# Designing an antibody Fv against a Methylobacterium DUF2171 domain-containing protein

Target, the DUF2171 domain-containing protein: MSTEDIREHMPVIGSDDVHVGTVDHLEGQRIKMTKTDEDAGGKHHYLHIDSIASVADGRITLNRTAAQAKDEWATAD

Starting Fv, numbered sequentially along each chain: VH: QVQLVQSGAEVKKPGSSVKVSCKASGYTEIGRVFNWVRQAPGQGLEWMGEIDTEDGDTYYNEKFKAKATITADKSTSTAYMELSSLRSEDTAVYYCARVDRRVLDGFAYWGQGTTVTVSS VL: DIQMTQSPSSLSASVGDRVTITCRASQDIGRGLNWYQQKPGKAPKLLIYYANKLASGVPSRFSGSGSGTDFTFTISSLQPEDIATYFCQQGYHLPFTFGGGTKVEIK

Backbone model:
């Protein structure tokens, strides 16, 4: 899996094709997602790159459903 | 060369506070986030929390949330950690650490550590 | 919080021996595990990241393997300068957590 294709503003989509968030930037092994995404609740969230199944067609697809991703993501204070 | 340089050792009395600094210097492609890690004498490592210097976001290990306040000054590439209501069990070496972004690494850069001694 | 159980807590081996240290995560962390070396009085030094990738400037006798919950760190041929304490650390979920450490000594 290659993270070099990950770009700011890419949508992050669950394995069920449901929206999770929008990429803000990479921080080491973590994707930080924007707080302005309508699913973000006004806060930034982190997911680890091992939750990624693919990076293609201008989007990130996760290896877990959107609900699973939101259940495990880290939320900034 | 990338360096994280921390403020000097501190000897404090119980009930006081201390503010440790960590300045990033040198050209670097390091991440945006400063991490704080403590090590009590003869003990292992404990992650205390982090701050993203670009947007000010923090995350605290719940164990230290009432003890530590993490701040940063983006213009000087400096992070701070203030420890309040010091007790003898707060005696430890406090490290700052950062990733070397884009290479998927762990904490590639560490400060030299700041020893805080709390003695009655 | 994700608990990292590191074993053994200490070991003693001869120069040239193969050394193996393990870490077990309390839940699946993918490959989000890093290994550090710490010598007395010094800051930790990153050796292995993302389970099996060698950090810049680190000798090839150091290696890591595993994913999910079970991870192994290996020194293929122990050298005198490898006397140190070694820590695993998961970077998969906040708060990040470290293993208890493994103190490595020369017989």
């Amino acid at each position: 899996m290659s993270t070099e294709d990950i770009r700011e503003h890419m949508p992050v989509i669950g394995s069920d094709d449901v929206h999770v968030g929008t990429v803000d930037h990479l921080e080491g092994q973590r994707i930080k997602m924007t707080k302005t995404d309508e699913d973000a609740g006004g806060k930034h969230h982190y997911l680890h790159i091992d939750s990624i199944a693919s990076v293609a067609d201008g989007r990130i697809t996760l290896n877990r459903t959107a609900a699973q991703a939101k259940d495990e993501w880290a939320t900034a204070d | 060369q990338v360096q994280l340089v921390q403020s000097g050792a501190e000897v404090k009395k119980p009930g006081s506070s201390v503010k440790v600094s960590c300045k990033a210097s040198g050209y670097t492609e390091i991440g945006r986030v400063f991490n704080w890690v403590r090590q009590a004498p003869g003990q292992g490592l404990e992650w205390m929390g982090e701050i993203d210097t670009e947007d000010g976001d923090t995350y605290y290990n719940e164990k230290f949330k009432a003890k530590a306040t993490i701040t940063a000054d983006k213009s000087t590439s400096t992070a701070y950690m203030e420890l309040s209501s010091l007790r003898s069990e707060d005696t430890a070496v406090y490290y700052c650490a950062r990733v070397d972004r884009r290479v998927l690494d762990g904490f590639a850069y560490w400060g030299q550590g700041t020893t805080v001694t709390v003695s009655s | 919080d994700i608990q990292m159980t590191q074993s053994p807590s200490s070991l003693s081996a001869s120069v040239g021996d193969r050394v193996t240290i393990t870490c077990r995560a309390s839940q699946d962390i993918g490959r989000g595990l890093n290994w550090y070396q710490q010598k007395p009085g010094k800051a930790p030094k990153l050796l292995i990241y993302y389970a099996n990738k060698l950090a810049s400037g680190v000798p090839s006798r150091f290696s890591g393997s595993g994913s999910g919950t079970d991870f192994t760190f290996t020194i293929s041929s122990l050298q005198p300068e490898d006397i140190a304490t070694y820590f695993c650390q998961q970077g998969y979920h906040l708060p990040f957590t470290f293993g208890g450490g493994t103190k490595v000594e020369i017989k």

All structures and outcomes here come from computation, not from experiment.

## 1. VH D55E

The binder bearing VH D55E is predicted to engage the target more tightly than the starting design, the initial reference. In CDR-H2, Asp55 forms a salt bridge with target Lys32 and a hydrogen bond with His44, but lies near the like-charged Asp24. Glu55 instead pairs with Lys35 and rests against His44. The longer side chain probably places its charge better, although VH Tyr60 loses a backbone hydrogen bond to target Asp77. This variant becomes the reference.

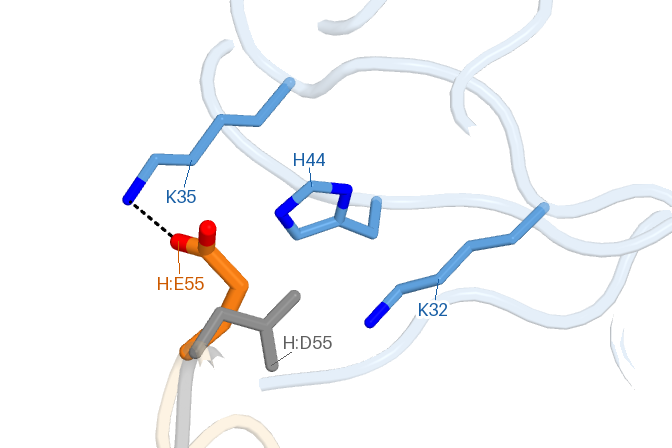
VH D55E near target Lys32, Lys35 and His44, with the old side chain gray, the new one orange and target residues blue. The close-ups each come from a single predicted structure, whose polar contacts are dashed; a bond that most other predictions lack is treated as absent in the text.

## 2. VL Y92F

Set against the reference, VL Y92F gives worse predicted binding. Both rings at this CDR-L3 position contact target His48, but only tyrosine has the hydroxyl to hydrogen-bond with Arg64. That bond likely accounts for the difference, and Tyr92 stays.

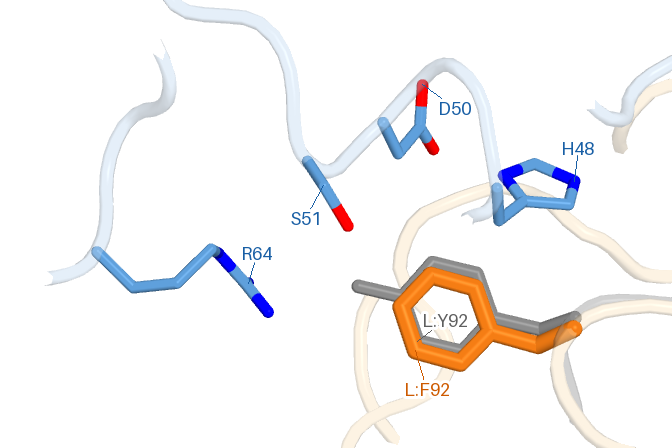
VL Y92F with target His48, Asp50, Ser51 and Arg64.

## 3. VL L94Y

VL L94Y is flagged for a large predicted affinity loss. Leu94 in CDR-L3 lies against target Ala74, whereas the tyrosine variant yields no reliable model of the complex. The ring may be too bulky here, but there are no new contacts to check this against. Leu94 stays.

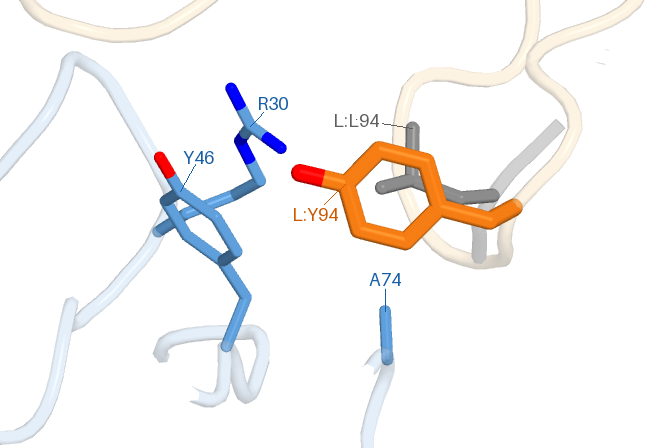
VL L94Y laid onto the earlier pose, with target Arg30, Tyr46 and Ala74.

## 4. VH L104N

Predicted binding improves after VH L104N. Leu104 in CDR-H3 contacts target Thr3 and Ile49, and its backbone hydrogen-bonds to Gln29. Asn104 keeps all this, settles against Gln29 and adds hydrogen bonds to Thr3 and the Gly28 backbone. The amide seems to satisfy polar groups that leucine can only cover. Although VH Glu55 now lies near target Asp24, this variant becomes the reference.

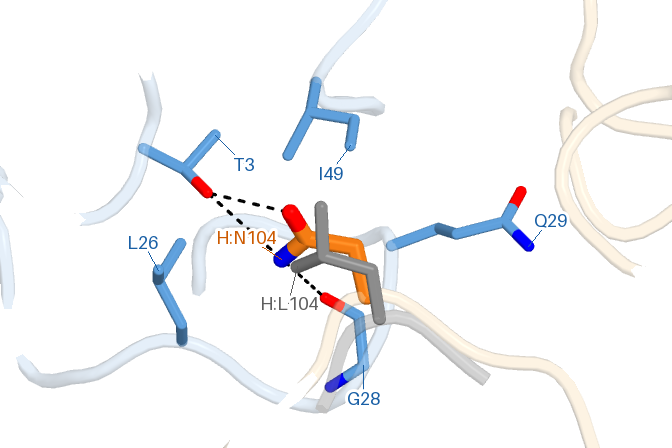
VH L104N with target Thr3, Leu26, Gly28, Gln29 and Ile49.

## 5. VH V33N and D105S

Together, VH V33N and D105S are expected to leave the binder holding the target more tightly. In CDR-H1, Asn33 preserves valine's packing and backbone hydrogen bond with target Glu27, and adds a hydrogen bond to Tyr46. Position 105 in CDR-H3 only grazes Gly28 and Gln29 as either residue, and VH Asp57 loses contact with target His44. The new bond or the removed charge could help, and this variant cannot separate them. Both replacements enter the reference.

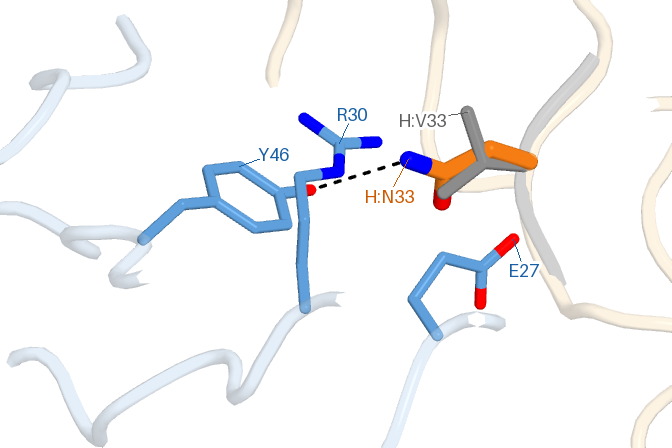
VH V33N with target Glu27, Arg30 and Tyr46.

## 6. VL G30S

The binder bearing VL G30S is predicted to engage the target about as tightly as the reference does. Gly30 in CDR-L1 hardly reaches target Asp50, while serine contacts it and forms a hydrogen bond. VH Asp57 also regains its contact with target His44. These additions bring no clear benefit, perhaps because the new bond merely replaces one to water. Gly30 stays.

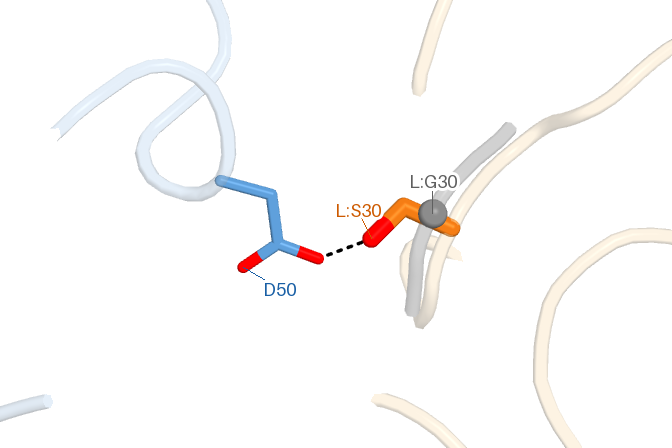
VL G30S beside target Asp50.

## 7. VL Y49S and G91S

VL Y49S with G91S is computed to bind about as well as the reference. Framework position 49 only brushes target Gln29 before and after. In CDR-L3, Gly91 skims Arg30 and His48, whereas Ser91 hydrogen-bonds to Gln29. Meanwhile, VH Arg32 loses its salt bridge to target Asp24, and VH Asn104 its packing against Gln29. Gains and losses may cancel, and neither replacement is kept.

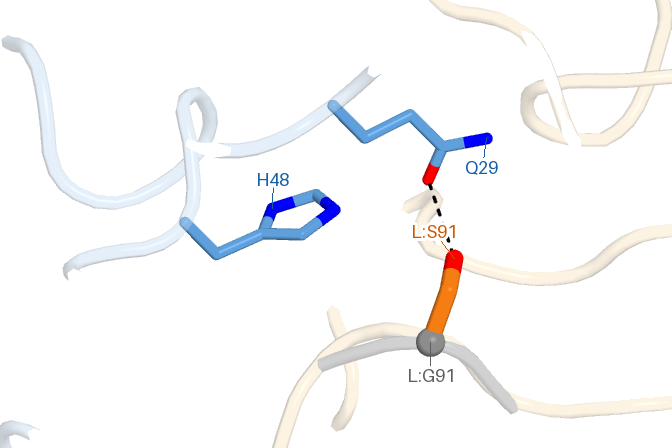
VL G91S with target Gln29 and His48.

## 8. VH V103S

VH V103S registers as a possible neutral change in predicted affinity. Val103 in CDR-H3 makes only glancing contact with target Gly28, and serine makes no lasting contact. VH Asn104 again loses its packing against target Gln29. Position 103 appears to contribute little, and valine stays.

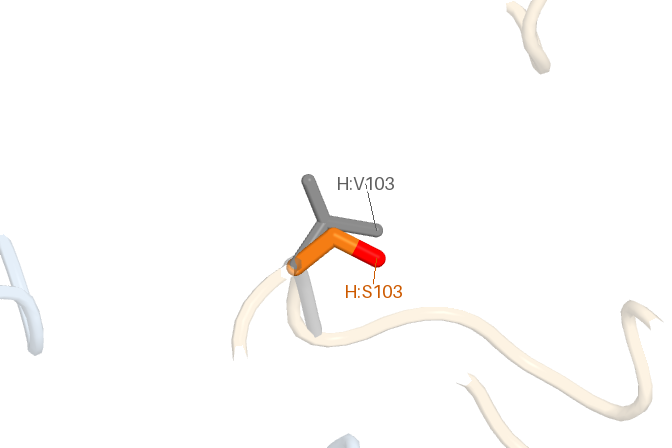
VH V103S, with no target residue close enough to be drawn.

## 9. VH V99R

Predicted binding deteriorates sharply after VH V99R. Val99 in CDR-H3 fits against target Glu27 and Gly28. Arginine might seem a good partner for the glutamate, but the variant has no dependable bound pose. A plausible reason is lack of room for a long, charged side chain. Val99 stays.

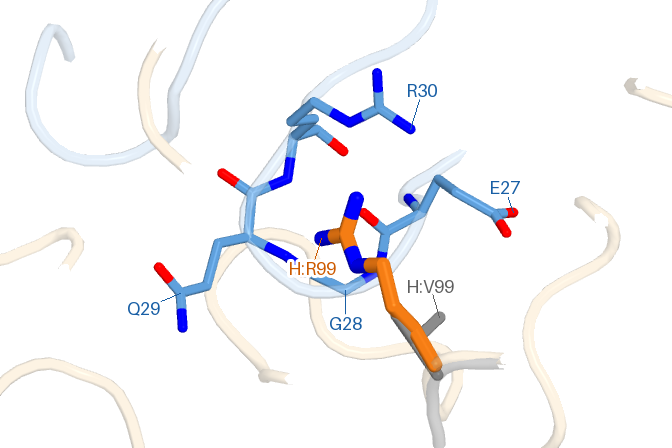
VH V99R laid onto the earlier pose, with target Glu27, Gly28, Gln29 and Arg30.

## 10. VH D57H

VH D57H probably leaves the binder holding the target far less tightly, according to the prediction. Asp57 in CDR-H2 forms a salt bridge with target Lys32 and touches Ala76. With histidine, the complex cannot be modelled with confidence. Losing the negative charge is a likely cause, and added bulk may contribute. Asp57 stays.

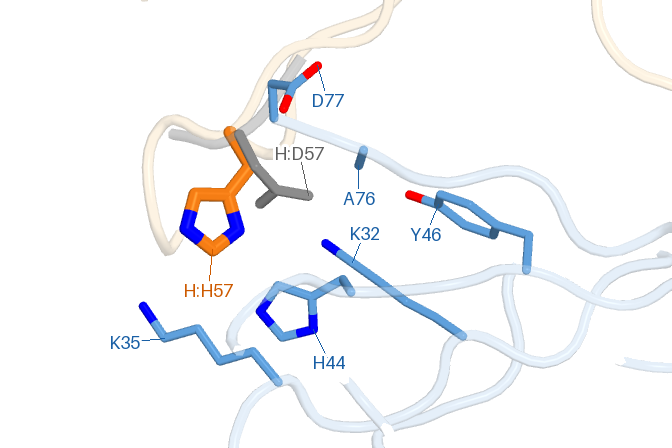
VH D57H laid onto the earlier pose, with target Lys32, Lys35, His44, Tyr46, Ala76 and Asp77.

## 11. VH G106S

The binder bearing VH G106S is expected to engage the target about as tightly as the reference does. Both residues at this CDR-H3 position lie at the fringe of target Gln29. VL Arg31 loses its backbone hydrogen bond to target Asp50 without evident cost. Serine seems tolerated, but Gly106 stays.

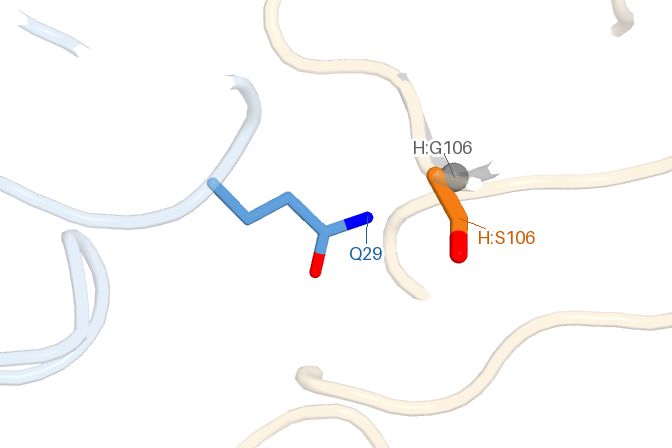
VH G106S beside target Gln29.

## 12. VH D57Y

Compared with the reference, VH D57Y gives far worse predicted binding. Tyrosine hydrogen-bonds to target Lys35 and lies against Lys35, His44 and Asp77, but gives up aspartate's Lys32 salt bridge and Ala76 contact. VL Arg31 and Tyr50 also lose interactions with target Asp50. As with histidine, a ring appears to be a poor substitute for the small acid, even with new contacts. Asp57 stays.

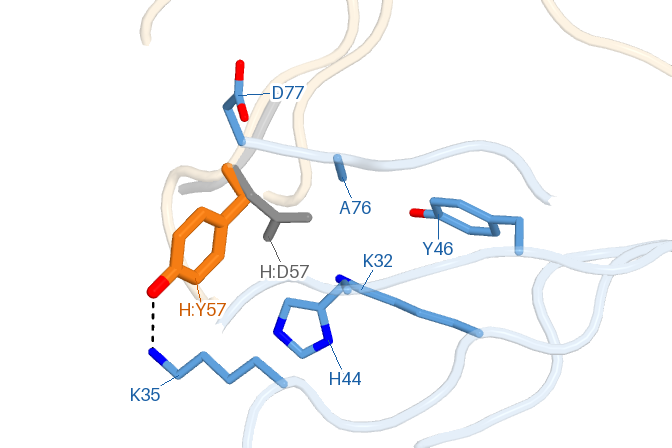
VH D57Y with target Lys32, Lys35, His44, Tyr46, Ala76 and Asp77.

## 13. VH R32T

VH R32T draws a flag for a large predicted drop in affinity. In CDR-H1, threonine keeps arginine's His25 contact and backbone hydrogen bond to target Glu27, and adds a hydrogen bond to Glu27. However, the Asp24 salt bridge disappears, as does the bridge from VH Asp57 to target Lys32. Added contacts from VH Tyr59 and Tyr60 do not compensate, nor does VH Glu55 moving away from Asp24.

Variant 7 loses the Asp24 bridge with no net penalty, so the wider disruption of charge pairing may be what matters. Arg32 stays.

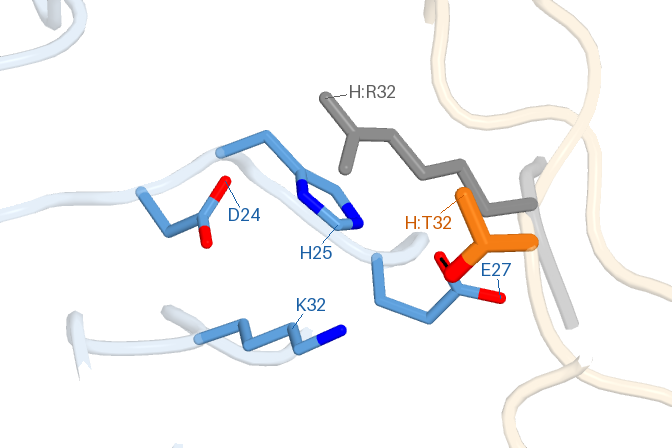
VH R32T with target Asp24, His25, Glu27 and Lys32.

## 14. VH D52T and VL Y92R

Predicted binding falls steeply after VH D52T with VL Y92R. No trustworthy pose emerges. The replacements remove the CDR-H2 Asp52 salt bridge to target Lys32 and the tyrosine that engages His48 and Arg64. Arginine could also repel Arg64, but the effects cannot be separated. Neither replacement is kept.

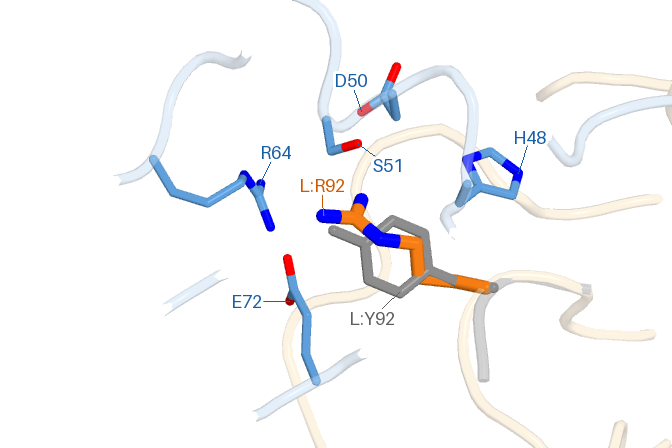
VL Y92R laid onto the earlier pose, with target His48, Asp50, Ser51, Arg64 and Glu72.

## 15. VH D52S and VL Y92N

VH D52S with VL Y92N is expected to leave the binder holding the target far less tightly. Again the pose is uncertain. Serine lacks the charge to pair with target Lys32, and asparagine lacks tyrosine's ring and reach toward His48 and Arg64. Either loss, or both, could be responsible, and the reference stands.

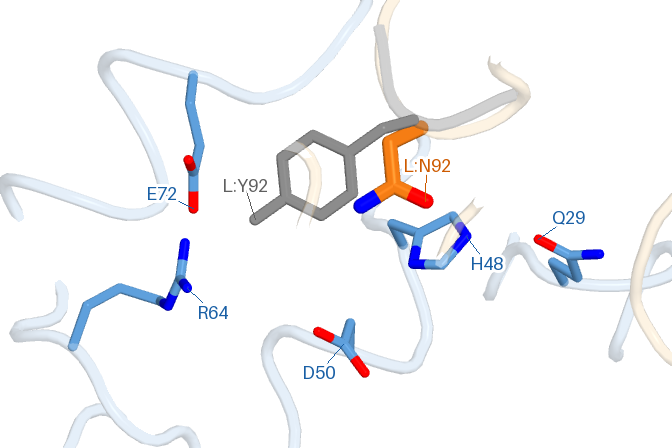
VL Y92N laid onto the earlier pose, with target Gln29, His48, Asp50, Arg64 and Glu72.

## What the predictions favor

The best design is variant 5, carrying VH V33N, D55E, L104N and D105S. It has a confidently modelled interface and far better predicted binding than the start.

Final Fv: VH: QVQLVQSGAEVKKPGSSVKVSCKASGYTEIGRNFNWVRQAPGQGLEWMGEIDTEEGDTYYNEKFKAKATITADKSTSTAYMELSSLRSEDTAVYYCARVDRRVNSGFAYWGQGTTVTVSS VL: DIQMTQSPSSLSASVGDRVTITCRASQDIGRGLNWYQQKPGKAPKLLIYYANKLASGVPSRFSGSGSGTDFTFTISSLQPEDIATYFCQQGYHLPFTFGGGTKVEIK

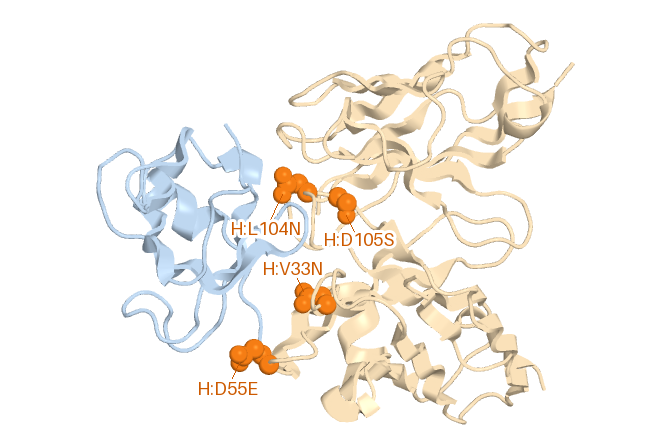
The final complex, with the target pale blue, the binder pale orange and side chains that differ from the start as orange spheres.

The predictions favor complementary charges on VH: Asp52 and Asp57 for target Lys32, the longer Glu55 for Lys35, and Arg32 for Asp24. VH Glu50 also pairs with target Arg30, though it is not varied here.

Polar patches appear to suit well-placed hydrogen-bonding groups. These include VH Asn104 at target Thr3 and Gly28, VL Tyr92 at His48 and Arg64, and possibly VH Asn33 at Tyr46, tested only alongside Ser105. Modest aliphatic side chains suit VH 99, against target Glu27 and Gly28, and VL 94, against Ala74.

The changes to avoid are rings at VH 57, threonine at VH 32, arginine at VH 99, tyrosine at VL 94, removal of the VL Tyr92 hydroxyl, and replacing VH Asp52 and VL Tyr92 together. Serines at peripheral positions such as VH 103, VH 106 and VL 30 are tolerated but offer no predicted gain, even where one adds a hydrogen bond.